Minibinder variants against a Micrococcales DUF192 domain-containing protein

The target was a DUF192 domain-containing protein from Micrococcales, possibly a single domain of it: MGNPGDRLIVDGREVADLLVADTWARRARGMLARRPLPAAMWFVGETGVHGVGMTRSLDVALLDREGRVVATSVLRPFGMTRPRRGVVDVLEAPRGSFATWGLVPGSVLARRHGVVARVGRS

The starting minibinder, which served as the first template: MSKKELLKILREVAKKLGVVLPSYVSYFSNSVLTMLIEYLRANKDSPEKLDFVNKSFKAGQIYWDKQAQ

Folding the sequences together gives this model.
């Protein structure tokens, strides 16, 4: 059995494995609590994120209802992202990831379910 | 449990442990408030971790205040 999982799409390009945090258990574990780390975590229904229990900083993107990046920042241990109008979800990734993917404010993000949901563009 | 109830508990736990809470804790969701309460309780006997939390909250408050302008 492979590792079927969600994929992160940035402006139509598949860039990384994605863990969607849409339950209490997934939210409580956070990105840094697991090995191997997912390349990205998408927190559904969070208007901001916190650094509670973190020991290292992360790249963070605040997303609106359409998956558009409203703002990016670096989340510090026990810190918090500032509230931004229209934000409904948050994406976290290891520091430096957003630069690698070209993820900036205005980028449009999407999620693709597993191997079944993955469709390449030619 | 309501956010007001969770904030009351958090303030009591933090007070007992000598942890100074930043103003932005009021923006934490109920699940995050619960996690923070549990974190403080789980580490109540760790001066090193409580000191790290205090320093981290102080730094976070400074950053938060600067971004409010």

All structures and effects reported here were computed from a model of the interface, and none was measured.

The first candidate carried L36Y in the binder's third helix, where Leu36 rested against the target's Val52 and Phe78. The edit was predicted to weaken binding greatly, and the template was kept. The candidate could not be placed on the target with confidence, so its contacts were unknown. A rigid ring with a polar tip may have been too much for a hydrophobic space that suited leucine.

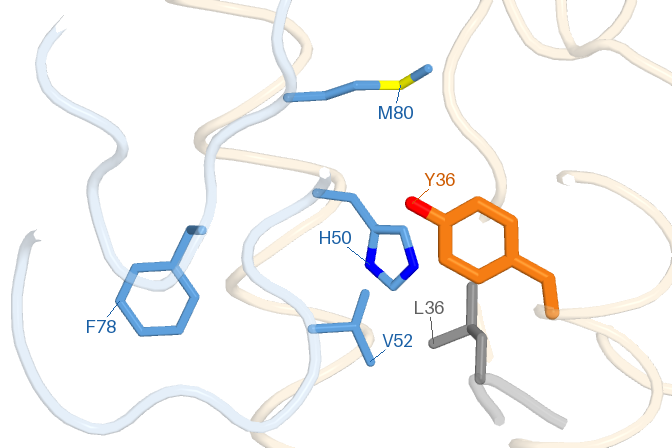
L36Y near target His50, Val52, Phe78 and Met80, with the old side chain in gray, the new one in orange and target residues in blue. Here and below, any dashes link polar atoms that lie close in one sampled model; a bond that most other predictions lack is treated as absent in the text.

V53L and S56I were made together in the fourth helix, where Val53 and Ser56 both lay against target Phe78. This was a far poorer predicted binder and was set aside. No reliable arrangement of the complex emerged. Both edits added bulk and may have crowded Phe78, but their effects could not be separated.

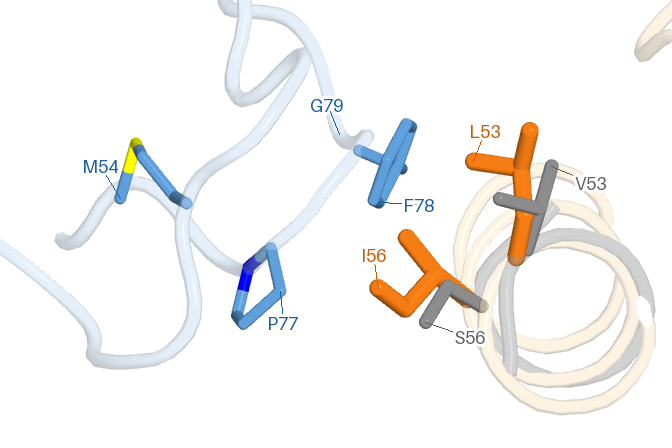
V53L and S56I, laid onto the template's pose, with target Met54, Pro77, Phe78 and Gly79.

The next candidate combined Y27S and F28M. Tyr27, in the binder's second helix, touched target Met80 and Pro83, while Phe28, in the following loop, touched target His50, Val52 and Met80. The pair was predicted to strengthen binding, and this candidate became the template. Ser27 kept contact with Met80, Met28 only grazed it, and binder Tyr63 now met target Arg76. The edited positions had lost contacts, so these did not readily explain the gain.

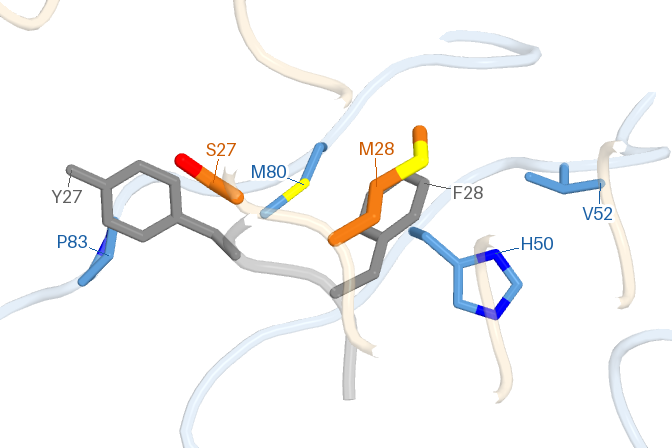
Y27S and F28M with target His50, Val52, Met80 and Pro83.

L36F and F52M changed two binder helices at once. Leu36 sat against target Val52 and Phe78, and Phe52, in the fourth helix, covered target Thr55, Pro77 and Phe78. Predicted binding fell sharply, and neither edit was kept. The binder's position was too uncertain to read contacts from. Crowding at position 36, loss of the flat ring at 52, or both could have been responsible.

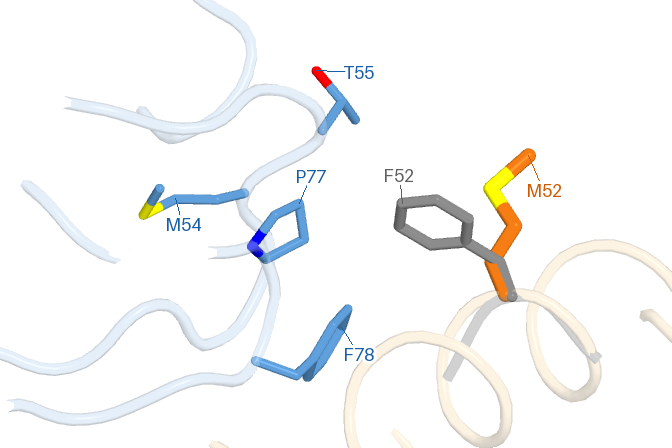
F52M, laid onto the template's pose, with target Met54, Thr55, Pro77 and Phe78.

S56K put a long, charged side chain where the binder's small Ser56 met target Pro77 and Phe78. The result was a much poorer predicted binder, so serine stayed. There was no dependable model of the bound state. Lysine probably lacked room there, and its charge would have been poorly matched to those nonpolar rings.

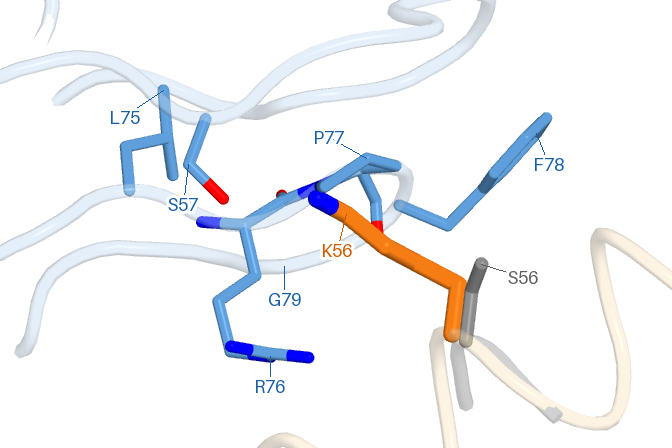
S56K, laid onto the template's pose, with target Ser57, Leu75, Arg76, Pro77, Phe78 and Gly79.

F52V shortened the binder side chain that spanned target Thr55, Pro77 and Phe78. On its own, this edit was predicted to weaken binding severely, and it was dropped. The candidate had no well-defined placement on the target. Valine was likely too short to cover the same surface, and its branching close to the backbone is also less favorable in a helix.

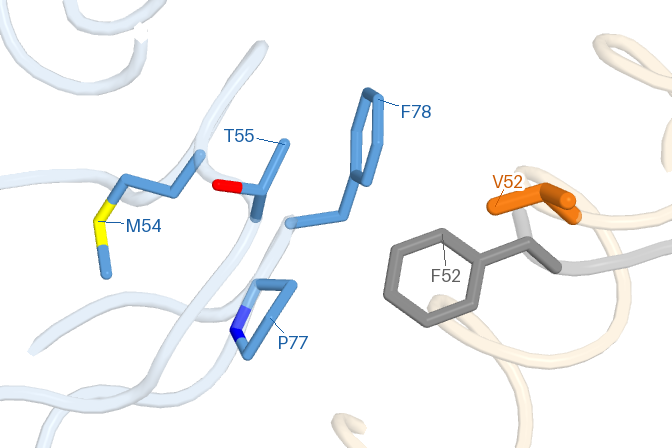
F52V with target Met54, Thr55, Pro77 and Phe78.

V32K introduced a positive charge in the third helix, where Val32 leaned on target His50. The candidate was a poorer predicted binder and did not replace the template. Lys32 still touched His50, so no lost contact accounted for the result. Confining a long, charged side chain beside the histidine may have been costly.

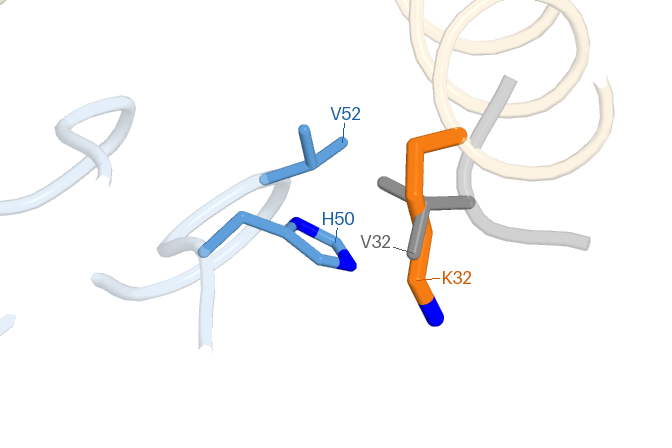
V32K with target His50 and Val52.

V32A trimmed the same valine, next to target His50, to a single methyl group. This was predicted to strengthen binding, and Ala32 entered the template. The contact with His50 remained. Alanine may have allowed an easier fit than either valine or lysine, while also favoring the helix.

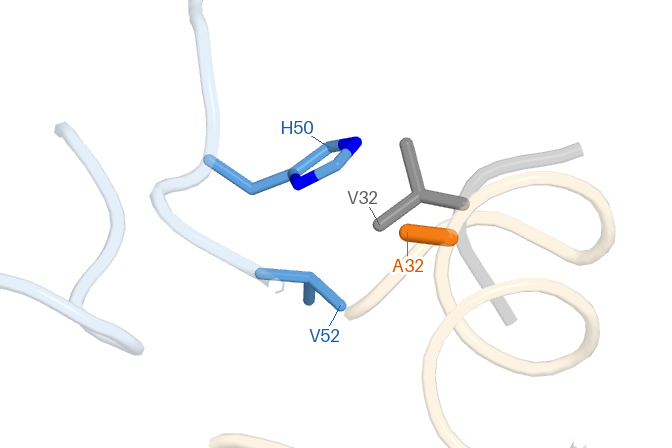
V32A with target His50 and Val52.

F57H placed a smaller, more polar ring in the fourth helix, where Phe57 lay against target Phe78. Predicted binding weakened, and the edit was left out. His57 hardly reached Phe78. Elsewhere, binder Trp64 met target Thr81, binder Gln67 hydrogen-bonded to the backbone of target Arg82, and binder Ala68 touched that arginine. These additions apparently did not make up for the looser cover on Phe78.

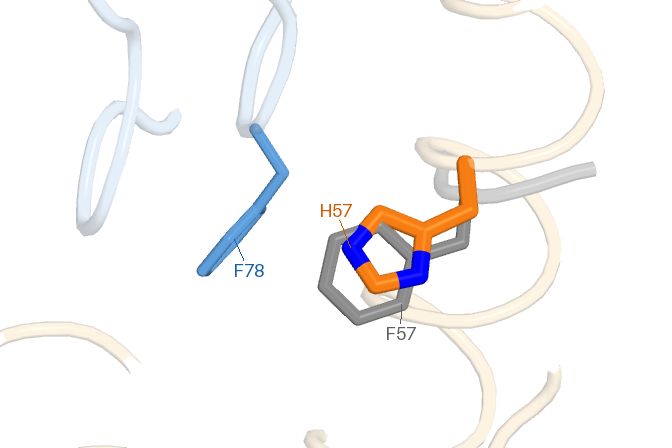
F57H with target Phe78.

Y24W enlarged a ring in the second helix. Binder Tyr24 had formed a hydrogen bond to the backbone of target Phe78 and lain across Gly79 and Met80. Predicted binding was essentially unchanged, and the template retained tyrosine. Trp24 covered the same glycine and methionine without the hydrogen bond, and binder Gln67 lost contact with target Arg82. Either that bond mattered little or the larger ring compensated for it.

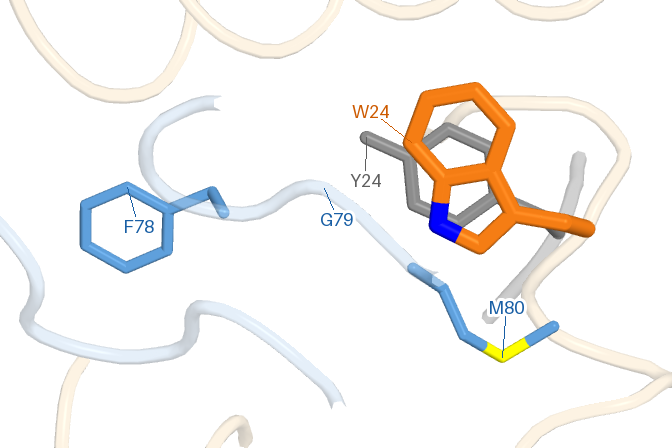
Y24W with target Phe78, Gly79 and Met80.

F57I exchanged the binder's Phe57, which touched target Phe78, for a branched aliphatic residue. This made a poorer predicted binder and was not adopted. Ile57 only brushed Phe78, although binder Trp64 gained contact with target Thr81. Taken with the histidine result, this suggested that position 57 needed both the reach and the nonpolar character of phenylalanine.

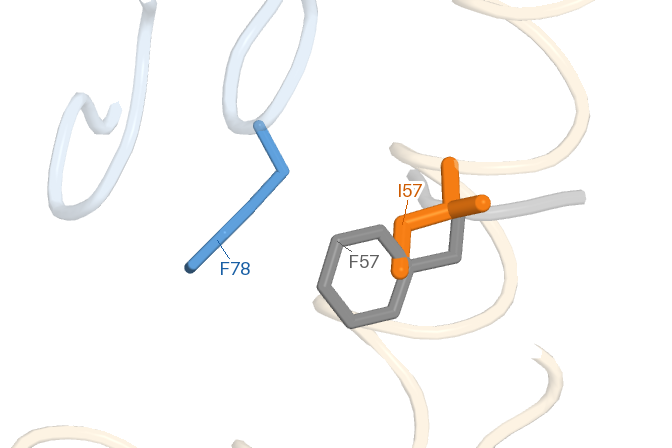
F57I with target Phe78.

Q67Y lay near the end of the fourth helix, where Gln67 ran alongside target Arg82. It was predicted to weaken binding, so glutamine remained. Aromatic rings can stack on arginine, but Tyr67 made only marginal contact with Arg82. The flexible glutamine probably followed this target loop more easily.

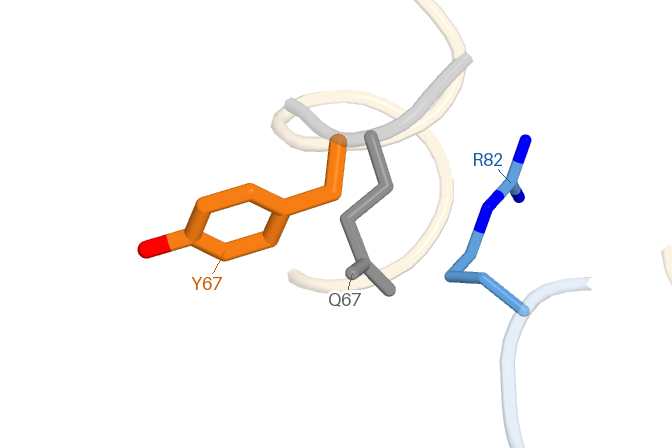
Q67Y with target Arg82.

Y63E put an acidic residue in the fourth helix, where Tyr63 only skimmed target Ser73 and Arg76 in the current template. The candidate was a far better predicted binder and became the new template. Glu63 lay against Arg76 and formed a salt bridge with it. Binder Ala59, Trp64 and Gln67 also gained contacts with target Arg76, Thr81 and Ser73, respectively. The charge pair likely helped seat this whole stretch of helix.

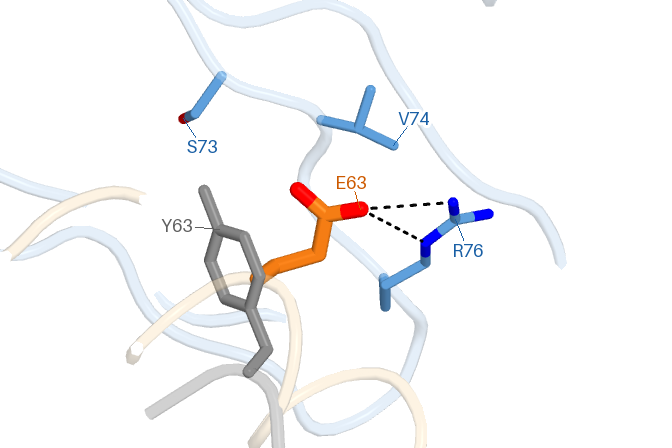
Y63E with target Ser73, Val74 and Arg76.

E38D shortened an acidic side chain in the third helix, where Glu38 had no consistent contact with the target. It made little difference to predicted binding and was not carried forward. Asp38 likewise stayed clear of the target, as might be expected for a conservative change outside the interface.

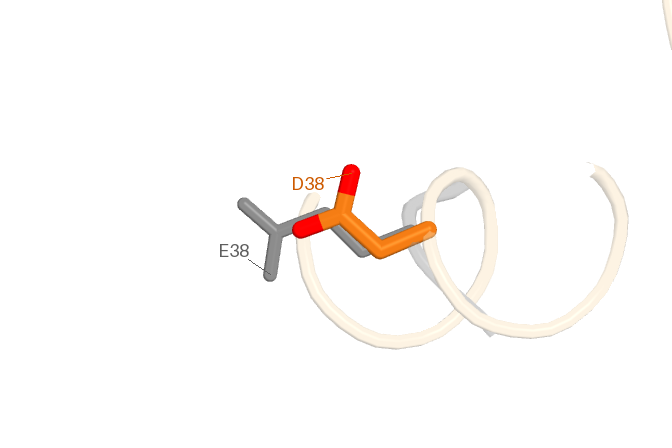
E38D, with no target residue near enough to be drawn.

S27Y restored the starting residue in the second helix, where Ser27 now made only faint contact with target Met80. Predicted binding stayed about level, and the template kept serine. Tyr27 again reached target Met80 and Pro83, to no evident benefit. This hinted that F28M had supplied the earlier gain from the paired edits, although the template had changed in the meantime.

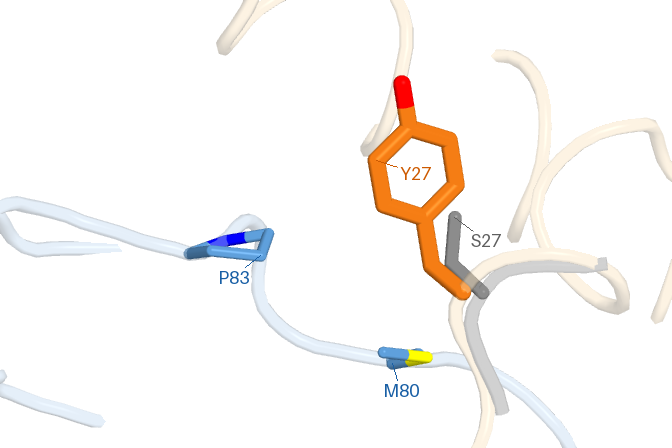
S27Y with target Met80 and Pro83.

S2T added a methyl group in the binder's N-terminal loop, where Ser2 made no lasting contact with the target. The edit was predicted to be about neutral for binding, and the template stood. Thr2 did not engage the target either, and was probably too remote to matter.

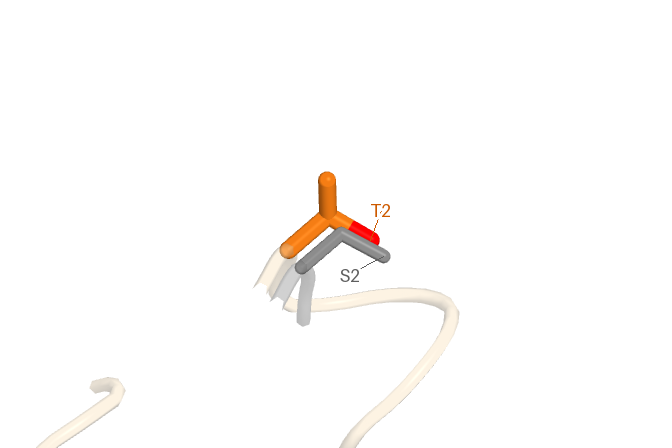
S2T, with no target residue close enough to show.

E63F put a nonpolar ring in place of binder Glu63, which lay against target Arg76 and formed a salt bridge with it. This was predicted to weaken binding greatly, and glutamate was retained. Phe63 merely grazed target Ser73, Val74 and Met80, while binder Gln67 left Ser73 and hydrogen-bonded to the backbone of Met80. Both aromatic residues at position 63 had fared far worse than glutamate, which pointed to the charge pairing as the important feature.

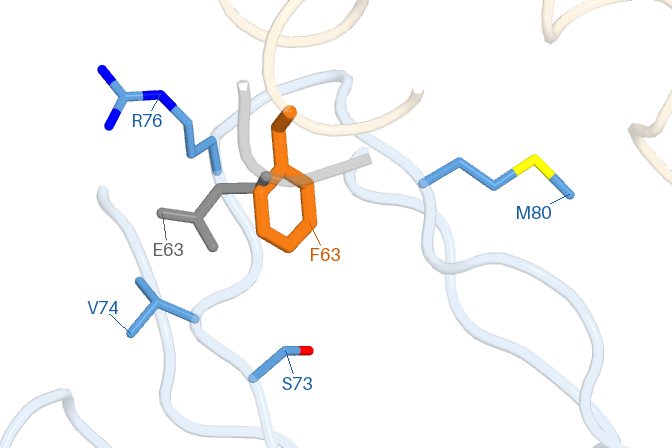
E63F with target Ser73, Val74, Arg76 and Met80.

F52N and G60Q brought two amide side chains into the fourth helix. Binder Phe52 had covered target Thr55, Pro77 and Phe78, whereas binder Gly60 had scarcely met target Arg76. The candidate was a much poorer predicted binder, and the template was unchanged. Asn52 had no stable hold on the target. Gln60 hydrogen-bonded to the backbone of target Val74 and touched Arg76 and Gly79. Binder Met35 gained contact with target Val52, but binder Ser56 and Glu63 lost their packing against Phe78 and Arg76, respectively. Given the F52V result, losing the ring was a plausible cause, but G60Q was never tested alone.

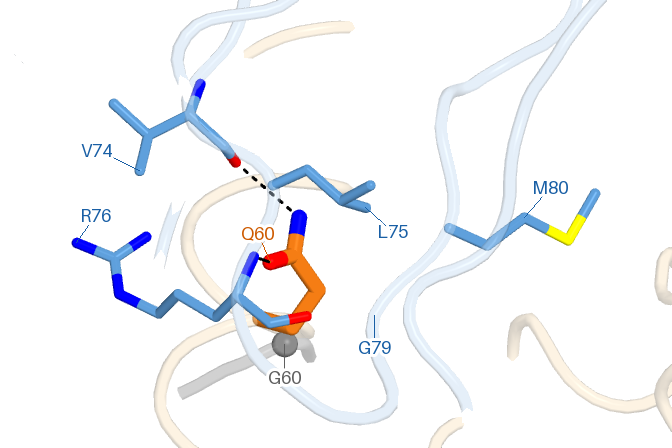
G60Q with target Val74, Leu75, Arg76, Gly79 and Met80.

The best design overall carried Y27S, F28M, V32A and Y63E. It was a far better predicted binder than the starting design, and its interface was modelled with confidence.

Its sequence: MSKKELLKILREVAKKLGVVLPSYVSSMSNSALTMLIEYLRANKDSPEKLDFVNKSFKAGQIEWDKQAQ

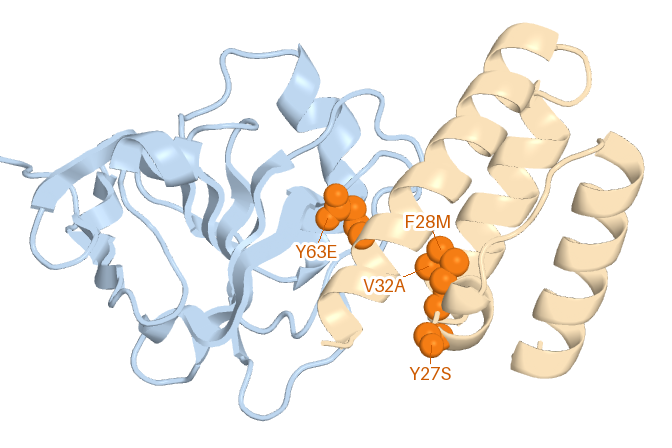
The final complex, with the target in pale blue, the binder in pale orange and the side chains that differ from the start as orange spheres.

Taken together, the predictions favored a close, largely hydrophobic enclosure for target Phe78, built from binder Leu36, Tyr39, Phe52, Val53, Ser56 and Phe57. Phenylalanine was preferred at both 52 and 57, with the larger losses at 52. Leucine suited position 36 and a small residue suited 56. Every candidate that added bulk at 36, 53 or 56 was a far poorer predicted binder, although 53 was changed only as part of a pair.

Around that core, the predictions favored glutamate at binder position 63 to pair with target Arg76, a small alanine at 32 beside target His50, and glutamine over tyrosine at 67 beside target Arg82. Either tyrosine or tryptophan served at 24 over target Gly79 and Met80. Position 27 accepted serine or tyrosine, and the support for methionine at 28 was indirect. Binder Trp64 lay along the target loop from Met80 to Pro83 but, like binder Met35, Tyr39 and Ala59, was never varied. The changes to avoid, on this computed evidence, were crowding target Phe78, removing the phenylalanines that covered it, placing lysine at 32 or 56, and trading the acid at 63 for an aromatic ring.